# Swaps in a nanobody against a Streptomyces excisionase-family protein

The nanobody covered a largely helical surface of its target, an excisionase-family DNA binding domain protein from Streptomyces. Tyrosine, tryptophan, leucine and valine side chains made up much of this surface, with polar and charged residues nearby. All three CDR loops and part of the framework met it.

Target sequence: MGSTQAAQNSRRPLATPDELAVYLGVSKATIYQWSSRGGGVPLIRVGRHLRARWTDVDAWLQQQVEQKTRA

Starting nanobody: QVQLVESGGGMVQPGGSLRLSCAASGFTFSNYFMSWVRRAPGKGPEWVSDIDGKNGIAYYADSVKGRFTISRDNAKNTLYLQMNSLKPEDTALYYCVKWDFSPSGADQSWGQGTQVTVSS

Backbone model:
């Protein structure tokens, strides 16, 4: 049942910092800290704008789940 | 004190459906990113799906995309997972997870889990 590519190029849009902040329930300051230092959701630049691939968000969450249950 | 109580698991045949529920208390449910995570016998935990608190934007692992639907009812402090076209590989303990994010990373609160068994 994969998503259709008809309207576009991508089945899932890139997340903006505002979208990530709302989605994860964090401040944008936290998102920018993750961008500058790492340690949070992986972030990329598209032109001069900060974004995240939603698939990368999912992969990061998987990693966090694995780390927590193994500690 | 955060409490997450899952229910709705059971035994079904391949191709069947189940709807899981997670009753949440001890926090402002609508503010929090929530997930379903599952743990199959002999395997580590596997992230299944997420949903944001306000807009209901959801994401799914490739293995369940198109078959599972996460949803939430913020008025009832309840998270759901509708599971259709179930396969034996979906057999697992399914956990409701509340996330707490910070500049240093993430922390999680987990329920006790509800067992889903898909078998002929």
């Amino acid at each position: 049942m994969g998503s259709t590519q008809a309207a576009q190029n991508s089945r899932r849009p890139l997340a903006t910092p505002d979208e990530l902040a709302v989605y994860l329930g964090v401040s944008k300051a936290t998102i920018y800290q993750w961008s500058s230092r790492g340690g949070g959701v992986p972030l990329i630049r598209v032109g001069r704008h900060l974004r995240a691939r939603w698939t990368d968000v999912d992969a990061w969450l998987q990693q966090q789940v694995e780390q927590k249950t193994r500690a | 004190q955060v409490q997450l109580v899952e229910s709705g698991g059971g035994m079904v045949q391949p191709g069947g459906s189940l709807r899981l529920s997670c009753a949440a208390s001890g926090f402002t449910f609508s503010n929090y990113f929530m997930s379903w995570v599952r743990r199959a016998p002999g395997k580590g935990p596997e992230w299944v799906s997420d949903i944001d608190g306000k807009n209901g934007i959801a994401y799914y692992a490739d293995s369940v995309k198109g078959r599972f639907t996460i949803s939430r009812d913020n008025a009832k402090n309840t998270l759901y997972l509708q599971m259709n076209s179930l396969k034996p590989e979906d057999t697992a303990l399914y956990y409701c997870v509340k996330w707490d994010f910070s500049p240093s990373g993430a922390d999680q609160s987990w329920g006790q889990g509800t067992q889903v068994t898909v078998s002929s």

All structures and binding effects described here were computed, not measured. Residues are numbered sequentially along each chain, not by an antibody scheme. Each variant was made from the running best and compared with it.

## F33R

The CDR1 swap F33R was predicted to weaken binding. Phe33 had rested against the target's Tyr23, Leu24 and Leu61, whereas the variant could not be placed reliably. A charged side chain probably suited this nonpolar patch poorly.

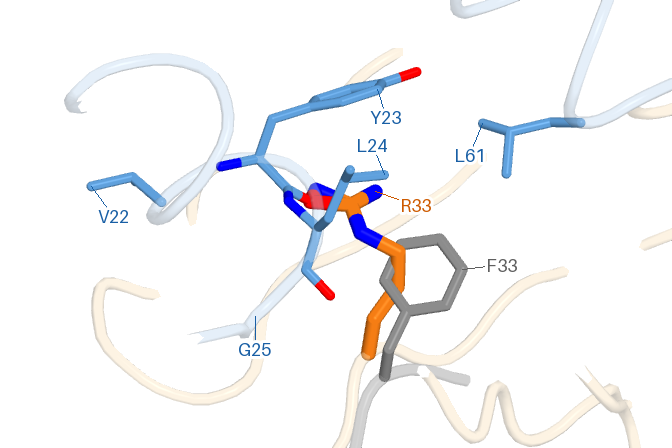
F33R near target Tyr23, Leu24 and Leu61, with the old side chain gray, the new one orange and target residues blue. In every panel, a dashed line is a polar contact in that particular model; the text goes by what most predictions agree on, which may be fewer bonds.

## Y59I

Y59I, in CDR2, left predicted binding about the same. Isoleucine kept the tyrosine's contact with target Tyr23 and added one with Arg11, suggesting that the ring was dispensable. The starting design remained the running best.

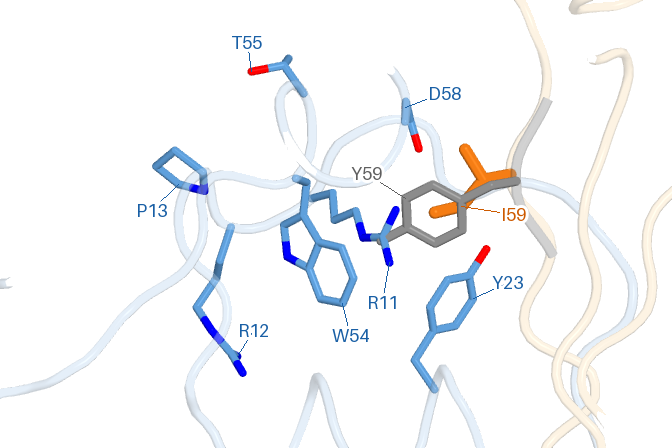
Y59I near target Arg11, Tyr23 and Asp58.

## F33W, W99Y and Q108E

Together, F33W, W99Y and Q108E were expected to hurt greatly. Besides Phe33, they replaced two CDR3 residues: Trp99, which had covered target Leu61, Gln64 and Val65, and Gln108, which had met Gln64 and Lys68. No dependable complex emerged, and no single swap could be blamed.

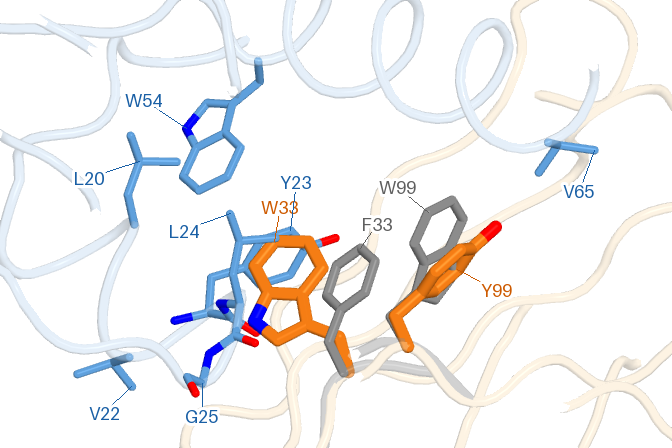
F33W and W99Y laid onto the earlier design's pose, near target Tyr23, Leu24 and Val65.

## D52T

The CDR2 swap D52T was predicted to strengthen binding. Threonine lay against target Tyr23, as aspartate had. Elsewhere, binder Asp50 no longer sat close to the like-charged target Asp58, and the framework's Arg39 and Pro45 gained a hydrogen bond to target Thr69 and contact with Glu66, respectively. Less negative charge in CDR2 may have eased repulsion. Thr52 was carried forward.

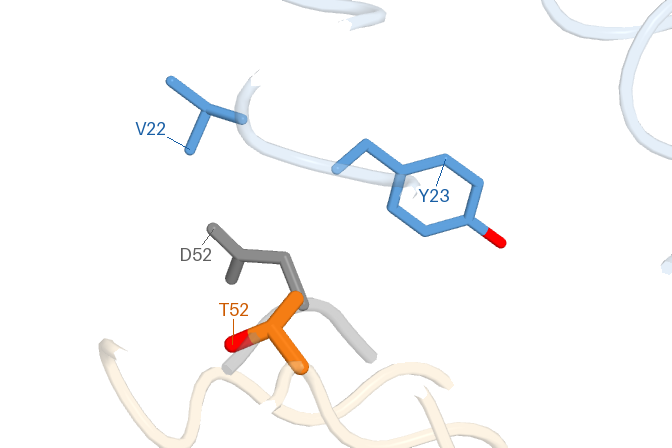
D52T beside target Val22 and Tyr23.

## F33I, S35Y and P103W

The predicted effect of F33I, S35Y and P103W was strongly negative. In CDR3, Pro103 had touched target Gln33 and formed a backbone hydrogen bond to Trp34, while Ser35 in CDR1 had no lasting contact. The variant's placement was uncertain, so the cost of added bulk could not be separated from that of losing Phe33.

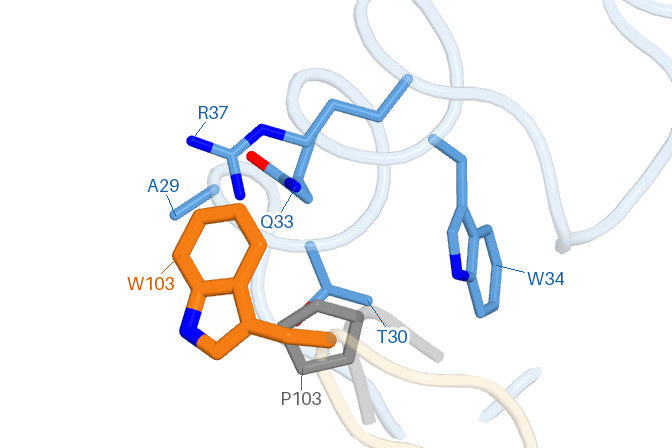
P103W near target Gln33, Trp34 and Arg37.

## G53A, I57T and S104A

Combining G53A, I57T and S104A was predicted to improve binding. In CDR2, position 53 still lacked a steady contact and Thr57 newly grazed target Ala7. In CDR3, Ala104 brushed target Gly39 but no longer Trp34. Binder Ala106 gained contact with target Gln64, and binder Arg39 lost its hydrogen bond. These small shifts did not explain the gain. All three swaps entered the running best.

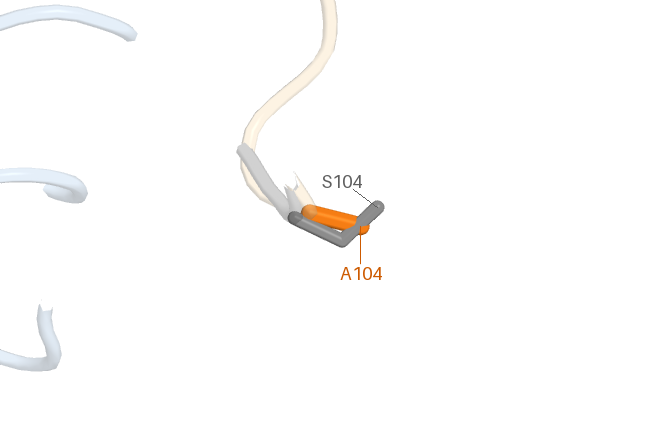
S104A, with no target residue close enough to be drawn.

## D50N

D50N, in CDR2, was expected to help. Asparagine preserved the hydrogen bond that Asp50 by then made to target Tyr23, and binder Tyr60 gained contact with target Gln8. The amide kept roughly the same shape without the charge, which probably suited a site near the target's Asp58. Asn50 was retained.

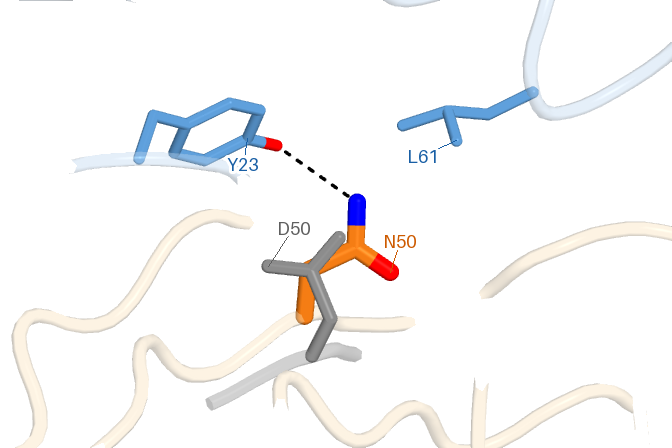
D50N beside target Tyr23 and Leu61.

## P103G

P103G was predicted to impair binding severely. Glycine only skimmed target Trp34, giving up proline's backbone hydrogen bond there and its contact with Gln33. Binder Ser102 also lost its bond to Trp34, and binder Asp107 its salt bridge to target Lys68. The rigid proline may have held CDR3 in shape.

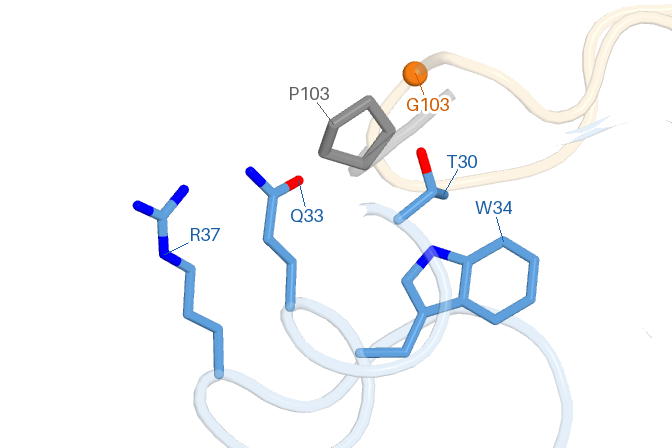
P103G near target Gln33 and Trp34.

## Q108E

On its own, Q108E had a negative predicted effect. Glutamate formed a salt bridge with target Lys68 but lost glutamine's backbone-mediated hydrogen bonds with Gln64 and Lys68. The framework's Pro45 and Trp110 also lost contact with target Thr69. The new charge pair apparently did not offset these changes.

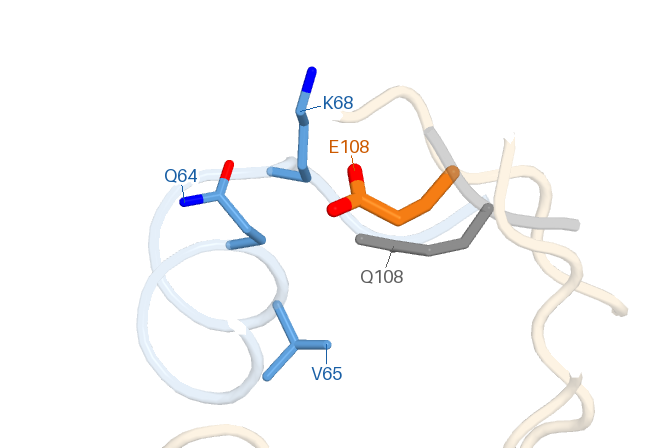
Q108E beside target Gln64, Val65 and Lys68.

## A58L, A104N and Q108D

A58L, A104N and Q108D were predicted to weaken binding sharply. Binder positions 58 and 104 lost their faint contacts with target Gln8 and Gly39, while Asp108 paired with target Lys68 but no longer reached Gln64. The nanobody also sat differently on the target, obscuring each swap's part.

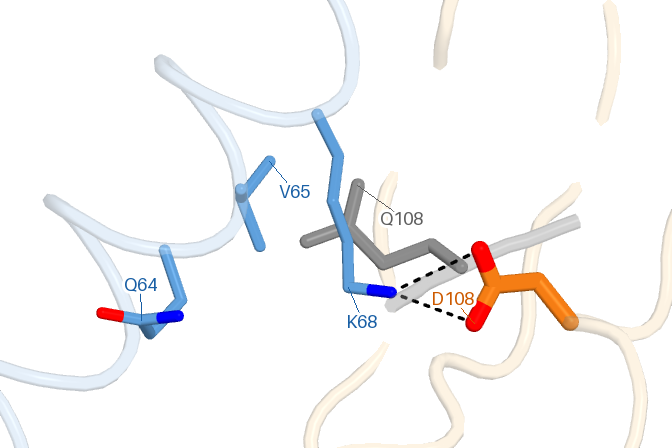
Q108D near target Gln64, Val65 and Lys68.

## N50V, W99Q and Q108D

The combination of N50V, W99Q and Q108D was expected to hurt badly. No reliable binding arrangement was found. Valine could not supply a side-chain hydrogen bond to target Tyr23, and glutamine lacked the broad ring that had covered target Leu61 and Val65. Either loss, or the change at 108, may have contributed.

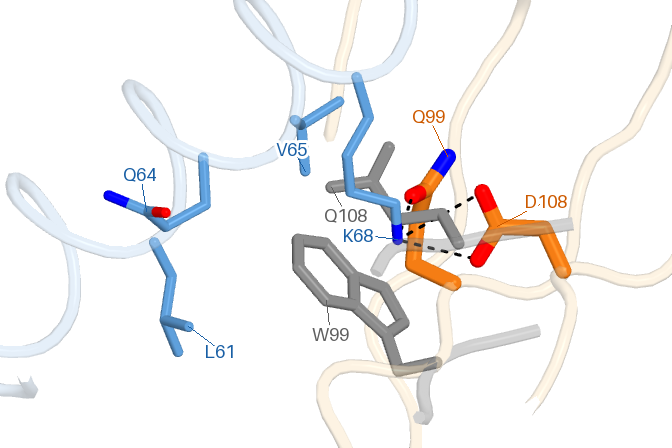
W99Q and Q108D near target Leu61, Gln64, Val65 and Lys68.

## T52M

The predicted effect of T52M was neutral. The longer methionine reached target Val22 as well as Tyr23, but binder Tyr60 left target Gln8 and binder Pro103 lost its backbone bond to target Trp34. Gains and losses may have cancelled, and Thr52 stayed.

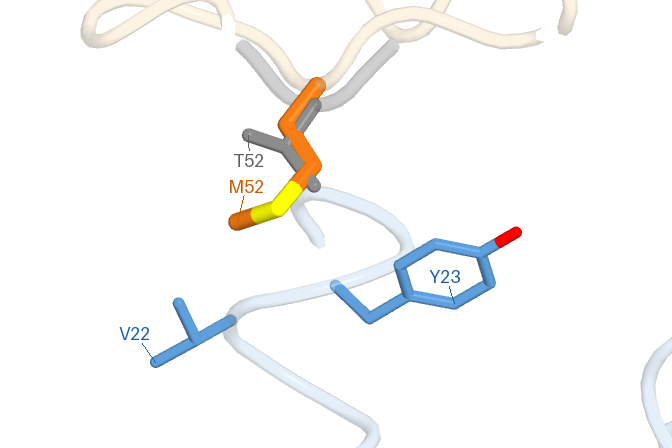
T52M beside target Val22 and Tyr23.

## F33R, T52L and Q108N

F33R, T52L and Q108N were predicted to impair binding greatly. Arg33 hydrogen-bonded to the backbone of target Tyr23 and touched Leu24, but not Leu61. Leu52 added contact with target Val22, Asn108 fell short of target Gln64, and binder Asn50 lost its bond to Tyr23. F33R, already unfavorable alone, was a plausible contributor.

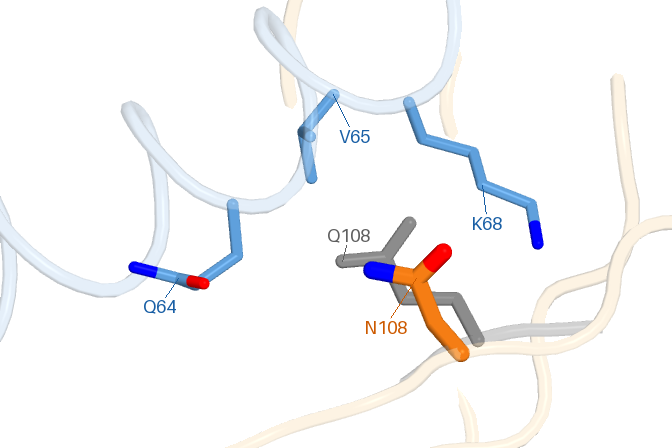
Q108N near target Gln64, Val65 and Lys68.

## Y59R

With Y59R, predicted binding was essentially unchanged. Arginine stayed against target Tyr23 and, in place of the Arg11 contact, touched Trp54, hydrogen-bonded to Gln5 and formed a salt bridge with Asp58. The binder's Tyr60 and Ala106 lost contact with target Gln8 and Gln64, respectively, perhaps offsetting these additions. Tyr59 was kept.

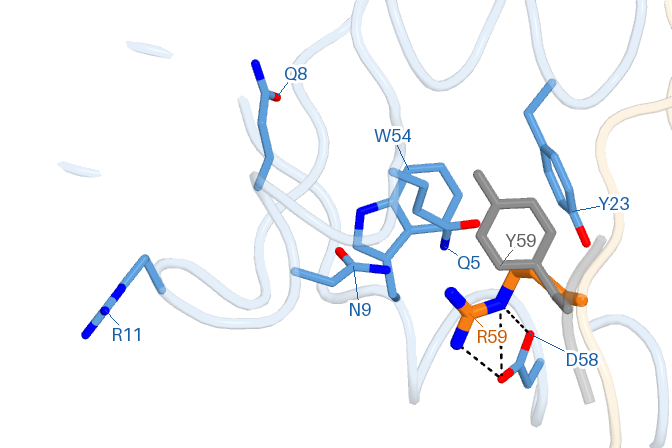
Y59R among target Gln5, Tyr23, Trp54 and Asp58.

## F101M

The CDR3 swap F101M was predicted to weaken binding. Phe101 had nestled among target Leu24, Val26, Trp34, Trp60 and Leu61. Methionine missed Leu61, and nearby CDR3 contacts from Pro103 to Trp34 and from Ala106 to target Gln64 disappeared. A flexible chain probably filled this hydrophobic site less well than a flat ring.

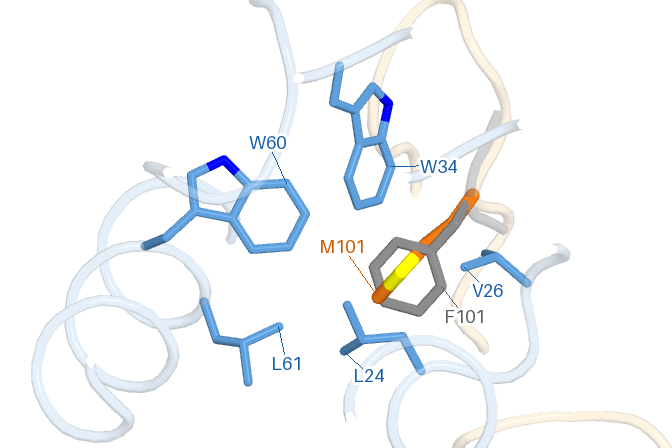
F101M among target Leu24, Val26, Trp34, Trp60 and Leu61.

## T52Y, A58I and W99R

For T52Y, A58I and W99R, the predicted effect was strongly negative. The variant could not be positioned with confidence. Arginine may have been a poor partner for target Leu61 and Val65, although the bulkier CDR2 residues could also have interfered.

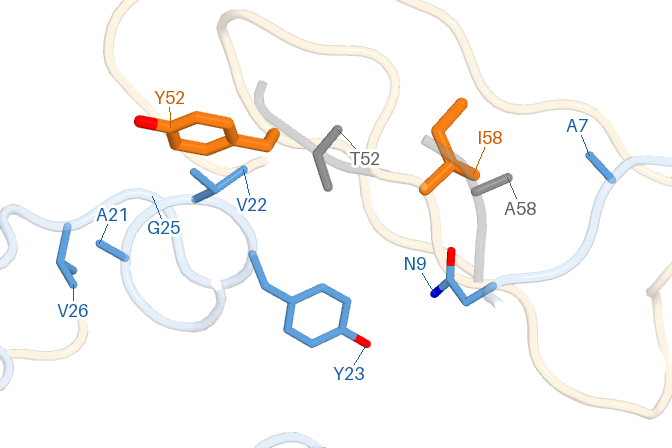
T52Y and A58I near target Ala7, Asn9, Val22 and Tyr23.

## A58Q, W99L and D107E

A58Q, W99L and D107E were expected to hurt severely. Leu99 only brushed target Leu61 and lost Gln64 and Val65. Neither Gln58 nor Glu107 held a steady contact, so the salt bridge to target Lys68 was gone. Hydrophobicity without tryptophan's size may have been insufficient at 99, though that swap was not isolated.

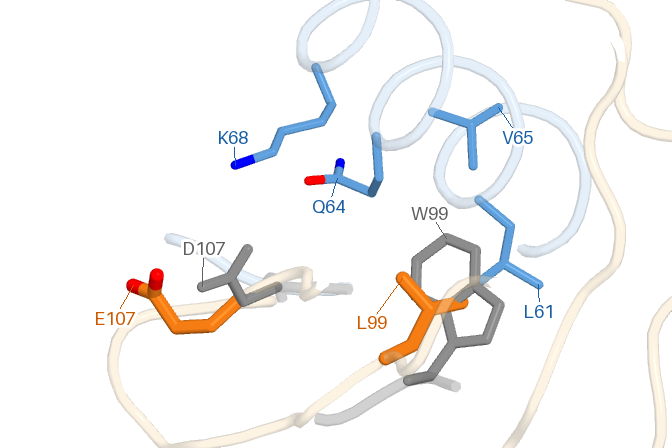
W99L and D107E near target Leu61, Gln64, Val65 and Lys68.

## N50R, D107E and Q108V

Together, N50R, D107E and Q108V were predicted to strengthen binding. Arg50 kept the hydrogen bond to target Tyr23, formed a salt bridge with Asp58 and lay against Leu61. Glu107 maintained the salt bridge to target Lys68, which Val108 also touched, though without glutamine's hydrogen bonds. The binder's Ala106 and Trp110 gained hydrogen bonds with Lys68, while its Pro45 and Tyr60 lost contact with target Thr69 and Gln8. A positive charge facing Asp58 was a plausible benefit, but no swap could be credited alone. All three were carried forward.

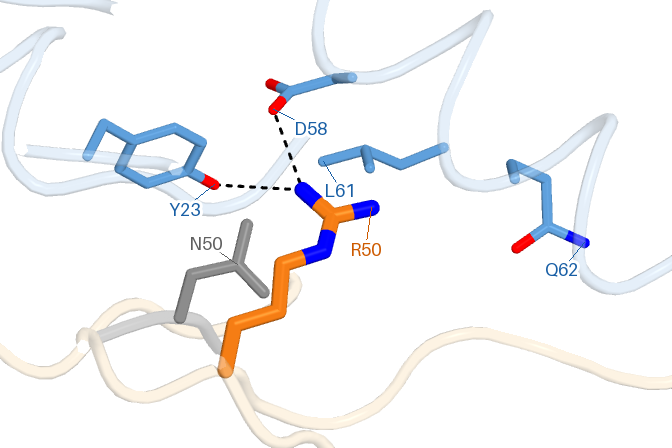
N50R among target Tyr23, Asp58, Leu61 and Gln62.

## D50R, D52T, G53A, I57T, S104A, D107E and Q108V combined

The best design overall differed from the start by these swaps. It was predicted to bind far more strongly, and its interface was modelled with confidence.

Final sequence: QVQLVESGGGMVQPGGSLRLSCAASGFTFSNYFMSWVRRAPGKGPEWVSRITAKNGTAYYADSVKGRFTISRDNAKNTLYLQMNSLKPEDTALYYCVKWDFSPAGAEVSWGQGTQVTVSS

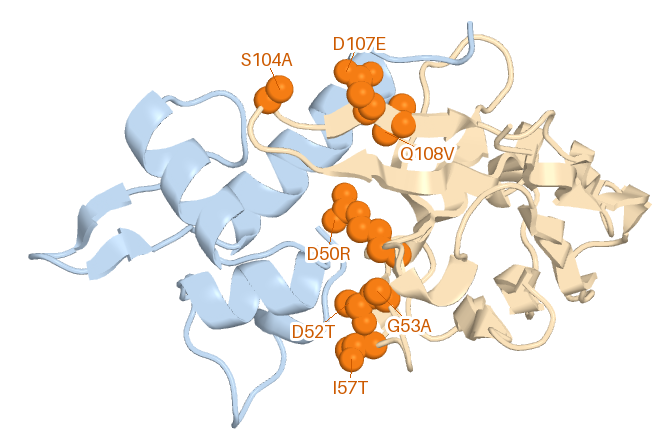
The whole final complex, with the target pale blue, the binder pale orange and side chains that differ from the start as orange spheres.

## What the predictions favored

The predictions favored aromatic binder residues over the target's nonpolar surface: Phe33 on Tyr23 and Leu24, Trp99 on Val65, and Phe101 against Trp34 and Trp60, all converging on target Leu61. Every variant that replaced one of them fared worse, although Trp99 was never changed alone. Proline was strongly preferred to glycine at binder position 103, and the unaltered framework residues Val37, Pro45, Trp47 and Trp110 extended the interface around target Gln62 and Val65.

In CDR2, the predictions favored removing negative charge. Position 50 suited a neutral or positive side chain able to hydrogen-bond to target Tyr23, position 52 accepted threonine or methionine, and position 59 was tolerant. In CDR3, the best design met target Lys68 with an acid at 107 and valine at 108. The changes to avoid were acids at 50, 52 or 108, glycine at 103, and smaller or charged replacements for the central aromatic residues.